The target was a 4Fe-4S ferredoxin-type domain-containing protein.

Target sequence: MPKIEVDDSYCKGCGLCVDFCPQGIIELDQDVITAKGCHPARLVDENKCTGCANCATMCPDVAIKVWR

Starting minibinder sequence: SRYMRIMRKVTNKLRFAKKKEYEKVAEEVIKLIEILLEEAKRESSRRMKRMLSYMVLVLTLKGKTIFERRGDIELAKLFENLEKIVEEEIKLLQ

The predicted pose of the binder on its target:
Amino acid sequence: MPKIEVDDSYCKGCGLCVDFCPQGIIELDQDVITAKGCHPARLVDENKCTGCANCATMCPDVAIKVWR
Amino acid sequence: SRYMRIMRKVTNKLRFAKKKEYEKVAEEVIKLIEILLEEAKRESSRRMKRMLSYMVLVLTLKGKTIFERRGDIELAKLFENLEKIVEEEIKLLQ
Repeated sequence: MPKIEVDDSYCKGCGLCVDFCPQGIIELDQDVITAKGCHPARLVDENKCTGCANCATMCPDVAIKVWR
Repeated sequence: SRYMRIMRKVTNKLRFAKKKEYEKVAEEVIKLIEILLEEAKRESSRRMKRMLSYMVLVLTLKGKTIFERRGDIELAKLFENLEKIVEEEIKLLQ
């Protein structure tokens, strides 16, 4: 099952992954504030991830791992 | 898309480079950044200019981030200095 894992310690909440997900299933998690004061990215629908890796590819913080 | 394939390929080279490959991979990334900046300058489409600008900035920040994590202070500073140049060049693209 494809999925992503976001490392909250690295993610600064820039939102590029939201823009580049072709399934539109990534958001910045407004319920979480990291130690750096950022809202980290997360999948909102795990069943729709295709494992395309666009999010990890465009992440300047290198915070996203893709599982296929 | 062709651009996402290029970005993925370069990202993998950075992430999986062994210590003895660091300078070679950094050189490849910098060369790609220069090529993409030149393409952005010549590009007539505002949408495509913006896309190329994002790619350049992301590659630069990835290089800085990865070499910082790897403890290669010299290469991390190289990308930090490059970041300043890239940001200025992108402003000029309007």

All structures and effects on binding described here came from computational prediction, not from laboratory measurement.

The first mutant, M4A, was made on the starting design, which served as the template (the best design so far). Binder M4, in helix 1, had packed against target N54, T57 and M58. With M4A, the binder was predicted to hold the target far less firmly. The complex could no longer be modelled with confidence, probably because alanine's methyl group left empty the space that methionine had filled.

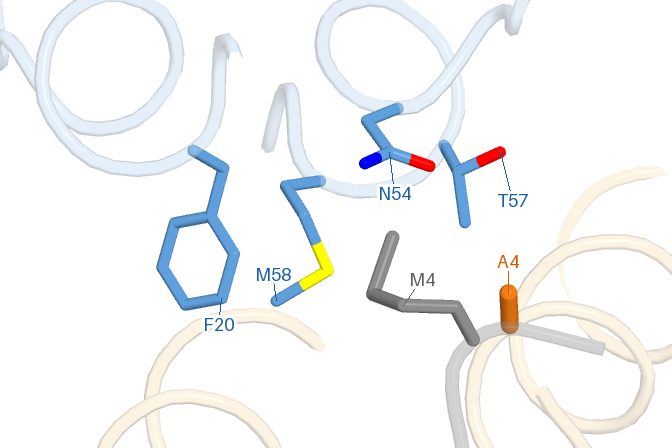
M4A near target F20, N54, T57 and M58, with the old side chain in gray, the new one in orange and target residues in blue. The close-ups each come from a single predicted structure, whose polar contacts are dashed; the text goes by what most predictions agree on, which may be fewer bonds.

Next came R8V+R69K. Binder R8, in helix 1, had hydrogen-bonded to the backbone of target C52 and lain near the like-charged target R68. Binder R69, in helix 3, had packed on target Y10 and V62 and bonded to the backbone of D61 and V62. Once both substitutions were introduced, the predicted interaction weakened sharply. No reliable binding pose emerged. Valine cannot form side-chain hydrogen bonds and lysine lacks arginine's broad guanidinium group, so either change could have been responsible.

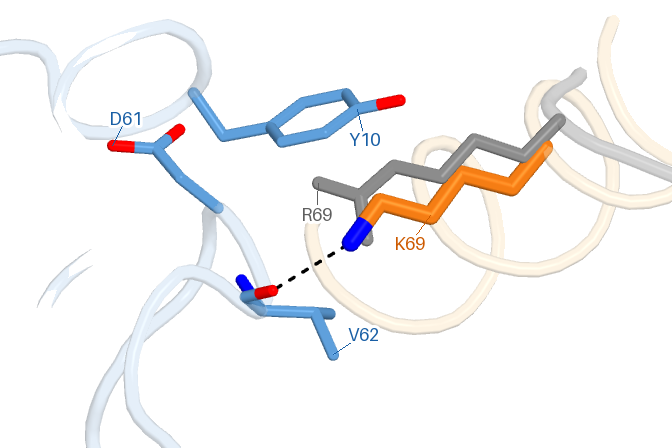
R69K beside target Y10, D61 and V62.

R8K changed only the arginine that had bonded to the backbone of target C52. The prediction classed it as affinity-enhancing. Lysine kept that bond, added one to target N54 and packed against N54 and T57. Binder M4, M55 and V58 gained packing on target F20, M58 and P60, respectively, although binder K62 and T65 lost their bonds to the backbone of target T57 and P60. The slimmer amine probably fitted this polar site better. This mutant became the template.

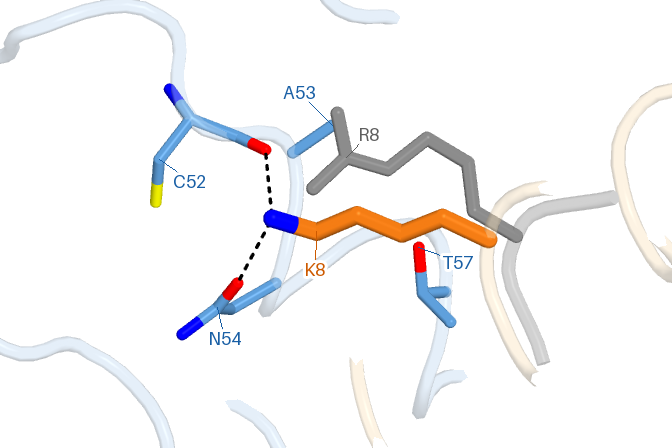
R8K among target C52, A53, N54 and T57.

M4Q replaced the binder methionine that now lay against target F20, N54, T57 and M58. It was predicted to hurt binding badly, and the model found no convincing placement for the binder. Glutamine is about as long as methionine but ends in a polar amide, which suggested that the site needed hydrophobic character as well as reach.

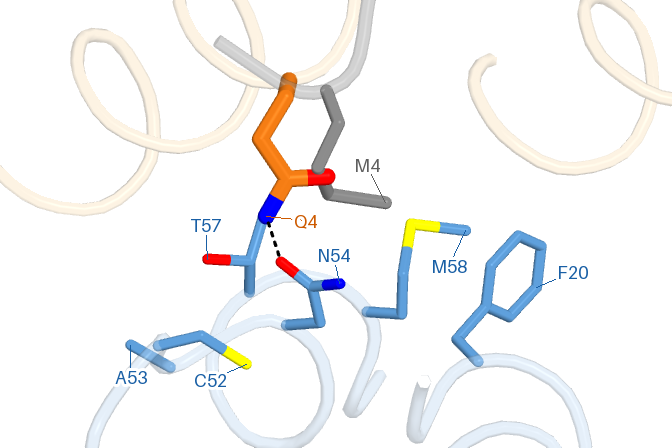
M4Q with target F20, C52, A53, N54, T57 and M58.

Binder K62, in helix 3, had bonded to the backbone of target A56 and C59 and packed on T57 and V62. The K62R form was predicted to grip the target less tightly. Arginine kept those bonds and packed on target C59, P60 and V62. Binder T65 regained its bond to target P60, while binder V58 lost its packing there. These contacts offered no clear explanation for the loss.

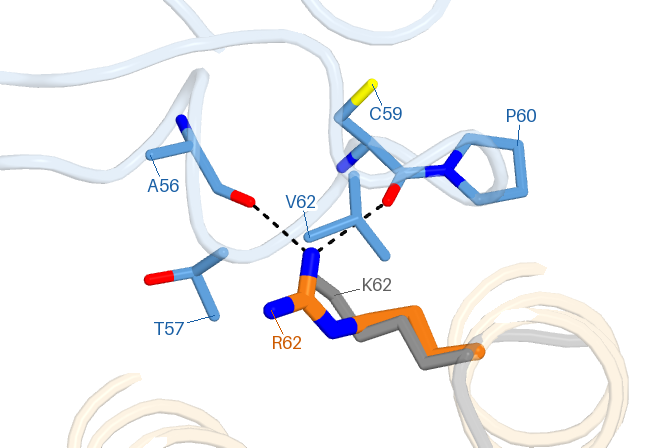
K62R with target A56, T57, C59, P60 and V62.

L61K+R69H changed binder L61, which had rested on target P60 from helix 3, and binder R69, which had packed on target Y10 and bonded to the backbone of D61 and V62. The prediction flagged an affinity loss. Lysine still packed on target P60 and histidine on Y10, but the backbone bonds were gone. Histidine was plausibly too short to make them, though the lysine could also have contributed.

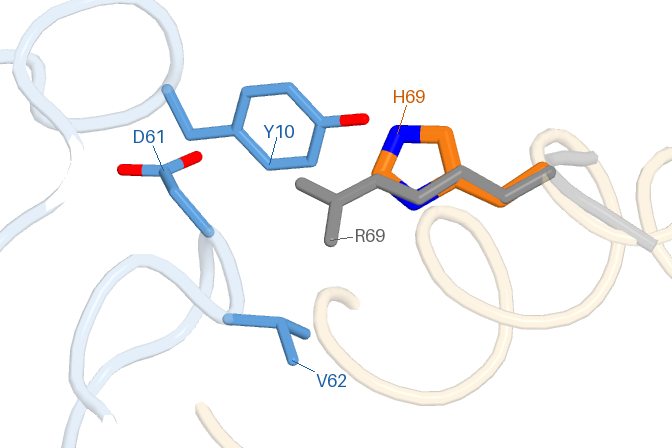
R69H near target Y10, D61 and V62.

K62I put a branched hydrocarbon in place of the binder lysine that had bonded to the backbone of target A56 and C59. With it, the binder was expected to hold the target about as firmly. Isoleucine gave up those bonds and packed on target C59, P60 and V62. As with K62R, binder T65 gained a bond to target P60 and binder V58 lost contact with it. The lysine's bonds thus appeared dispensable. The template stayed as it was.

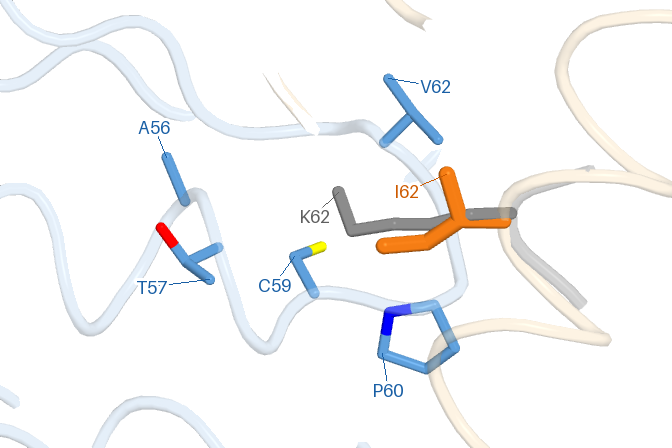
K62I against target A56, T57, C59, P60 and V62.

L61F+R69Y placed aromatic rings where binder L61 had touched target P60 and binder R69 had engaged target Y10, D61 and V62. Once they were introduced, the modelled interaction became much weaker. Phenylalanine still lay on target P60, but tyrosine only grazed Y10 and made no backbone bonds. The lost arginine contacts were the likelier cause, although the substitutions were not separated.

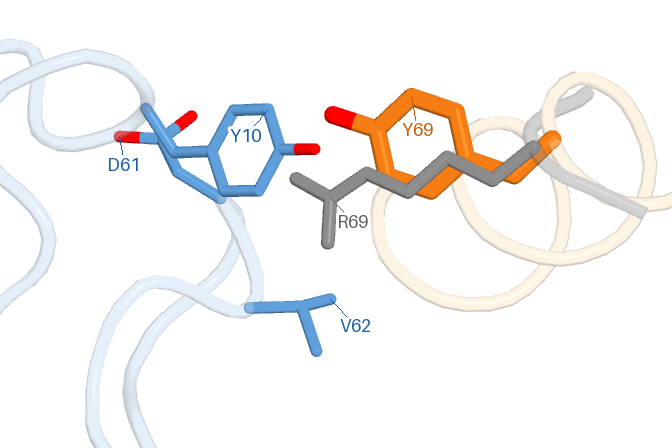
R69Y alongside target Y10, D61 and V62.

R69I altered only the binder arginine that had packed on target Y10 and bonded to the backbone of D61 and V62. It was classed as strongly affinity-reducing in the prediction. Isoleucine made no lasting contact with the target. Short, branched and unable to donate a side-chain hydrogen bond, it apparently could replace neither the reach nor the polar tip of arginine.

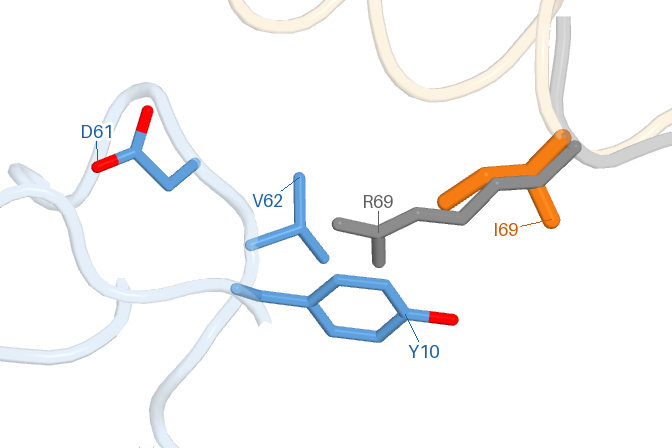
R69I with target Y10, D61 and V62.

M51A shortened a binder methionine in helix 3 that had packed on target F20. Predicted binding hardly changed. Alanine only brushed the ring, so this contact seemed to contribute little, in contrast to binder M4, where the same truncation had been so costly. The template retained M51.

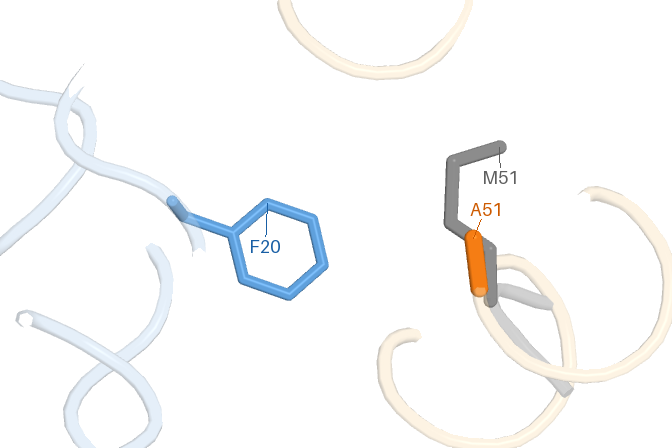
M51A next to target F20.

K8L+L61F replaced binder K8, which had bonded to target N54 and the C52 backbone while packing on N54 and T57, and binder L61, which had rested on target P60. This form was predicted to grip less tightly. Leucine made only glancing contact with target C52, A53 and T57. Phenylalanine stayed on target P60, which binder K62 now touched and binder V58 no longer did. Losing the lysine's hydrogen bonds was a plausible cause, but a cost from phenylalanine could not be excluded.

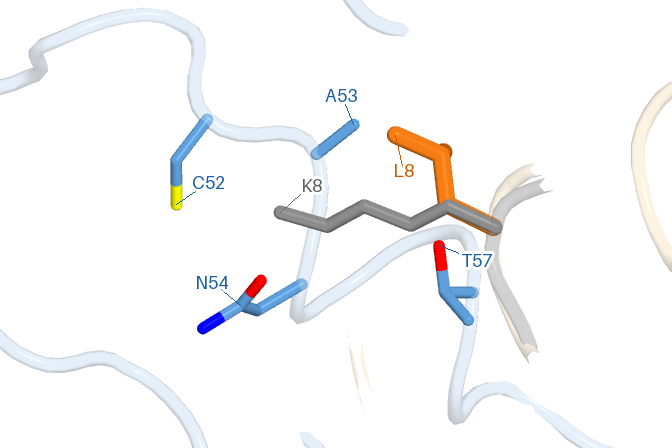
K8L near target C52, A53, N54 and T57.

Binder Y54, in helix 3, had packed against target L16. For Y54I, the prediction flagged an affinity gain. Isoleucine packed on the same leucine, while binder M7 lost its packing on target T57 and binder V58 its packing on target P60. A compact aliphatic side chain may have suited target L16 better than a bulky phenol, though the contacts alone did not explain the gain. Y54I joined R8K in the template.

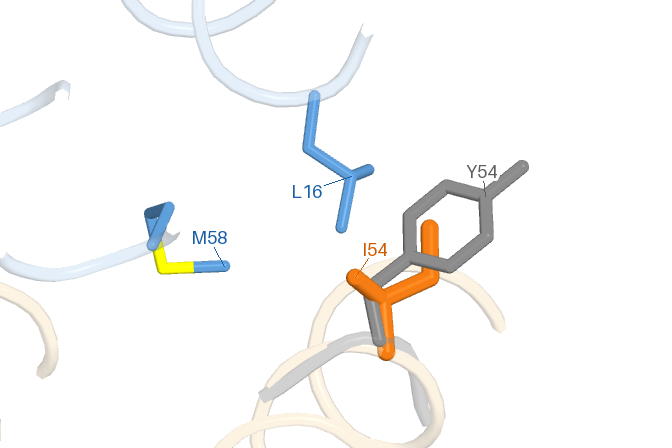
Y54I with target L16 and M58.

R69M returned to the binder arginine, which in this template had packed on target Y10 and V62 and bonded to the backbone of D61 and V62. With methionine there, the binder was predicted to hold the target less firmly. The packing survived, but those bonds did not. Binder K62 gained a bond to the backbone of target T57, and binder M55 lost contact with target M58. A long, flexible chain seemed to do only part of arginine's job.

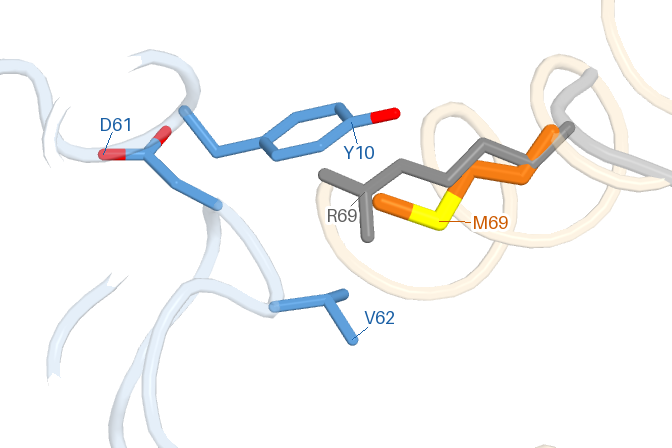
R69M beside target Y10, D61 and V62.

K62Y exchanged the binder lysine that had bonded to the backbone of target A56 and C59 and packed on T57 and V62. After this substitution, the predicted interaction persisted essentially unaltered. Tyrosine bonded to the backbone of target A56 and packed on C59 and V62, while binder T65 gained a bond to the backbone of target P60 and packing on D61. The site evidently could accommodate a ring, but the substitution was not carried forward.

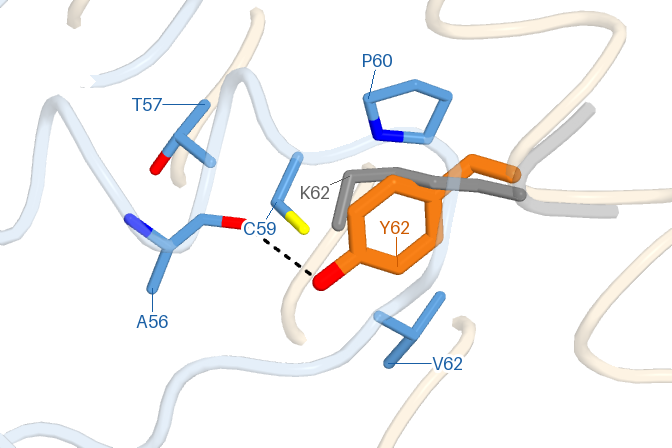
K62Y among target A56, T57, C59, P60 and V62.

E74K+V86A changed two binder residues in helix 4, neither of which had made steady contact with the target. The pair was predicted to be affinity-enhancing. The new residues also stayed clear of the target, and the only added contact was a bond from binder T65 to the backbone of target P60. An indirect effect through charge or helix packing was possible, but neither substitution could be credited individually. Both entered the template.

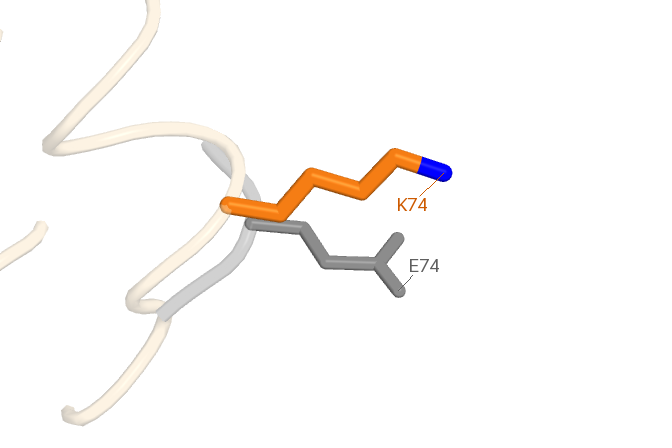
E74K, with no target residue close enough to be drawn.

K62I was then tried on this template, where binder K62 had bonded to the backbone of target A56 and C59 and packed on T57 and P60. It again made little difference to predicted binding. Isoleucine packed on target C59 and V62, supporting the idea that nonpolar contact could stand in for the lysine's bonds. K62 was retained.

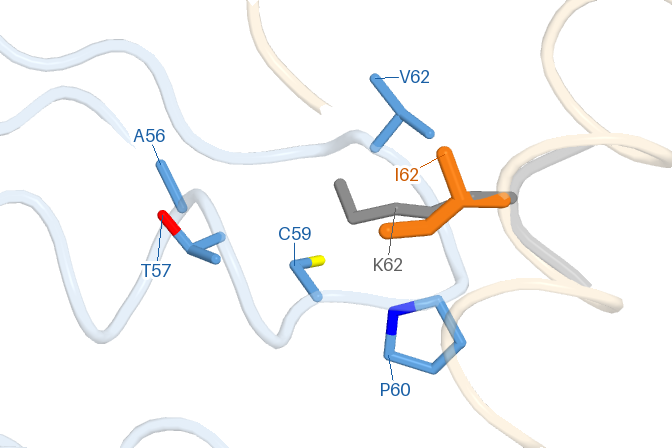
K62I on the updated template, with target A56, T57, C59, P60 and V62.

Binder M7, in helix 1, had by now only lightly touched target T57 and M58. The M7Q form was predicted to grip the target far less tightly. Glutamine actually packed on target T57, so the contacts did not account for the loss. Methionine may have been supporting the binder's own helix packing, or a polar amide may have been costly to bury there.

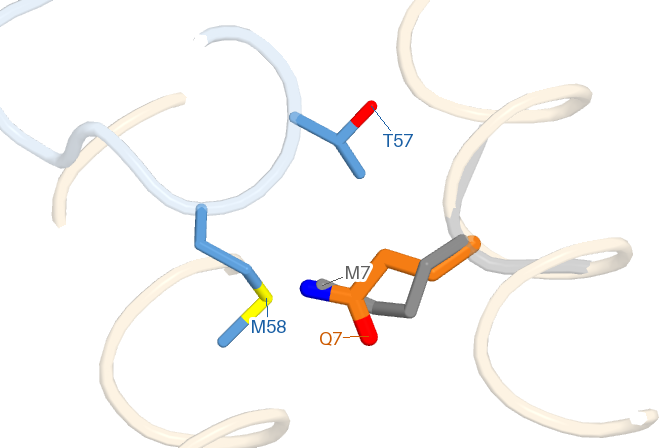
M7Q near target T57 and M58.

M4Y+I54M changed binder M4, which had packed on target F20, N54, T57 and M58, and binder I54, which had packed on target L16. The prediction flagged a large affinity loss. Tyrosine bonded to the side chain and backbone of target N54 and packed on N54 and T57, but no longer on F20 or M58, while binder K8 lost its hold on target N54. The new methionine packed on target L16, F20 and M58. Binder M7 gained packing on target M58, and binder K62 a bond to the backbone of target T57. Tyrosine may have displaced K8 while leaving the hydrophobic site poorly filled, though I54M could have shared the blame.

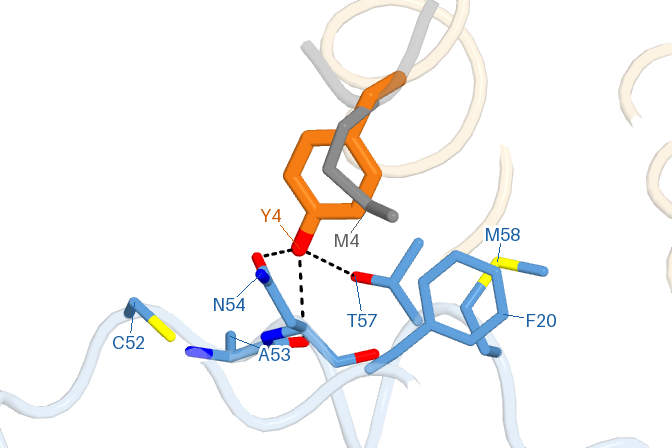
M4Y with target F20, C52, A53, N54, T57 and M58.

The best design overall carried R8K+Y54I+E74K+V86A. It was predicted to bind far better than the starting design, and its interface was modelled with confidence.

Final sequence: SRYMRIMKKVTNKLRFAKKKEYEKVAEEVIKLIEILLEEAKRESSRRMKRMLSIMVLVLTLKGKTIFERRGDIKLAKLFENLEKIAEEEIKLLQ

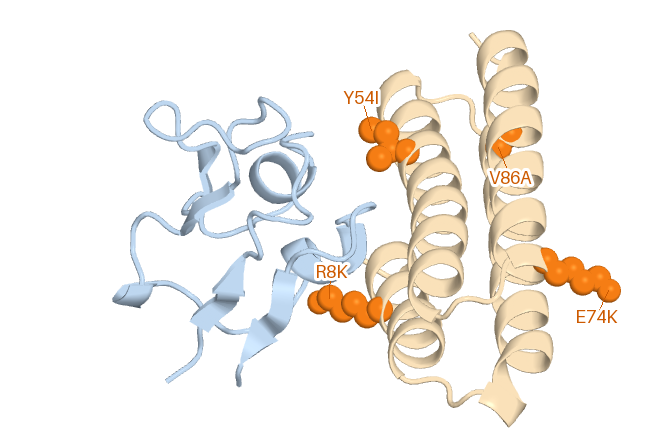
The final complex, with the target in pale blue, the binder in pale orange and side chains that differ from the start as orange spheres.

For this target, the predictions favored a hydrophobic contact surface supported by long hydrogen-bond donors. Binder position 4 called for a flexible, nonpolar methionine against target F20, N54, T57 and M58, and position 7 also preferred methionine to glutamine. Position 8 did best with lysine, bonding to target N54 and the C52 backbone. Position 69 did best with arginine, which both packed on target Y10 and V62 and bonded to the backbone of D61 and V62. At position 54, isoleucine was favored over tyrosine against target L16.

Binder M55 and V58 on target M58, binder L61 and T65 on target P60, and binder I66 on target V62 completed the modelled surface, though none was changed on its own. K74 and A86 were favored as a pair, away from the interface. There was more freedom at binder position 51, which tolerated alanine, and at position 62, which accepted lysine, isoleucine or tyrosine. The predictions argued against shrinking M4, making M4 or M7 polar, placing arginine at position 62, and giving up the hydrogen bonds made by K8 and R69.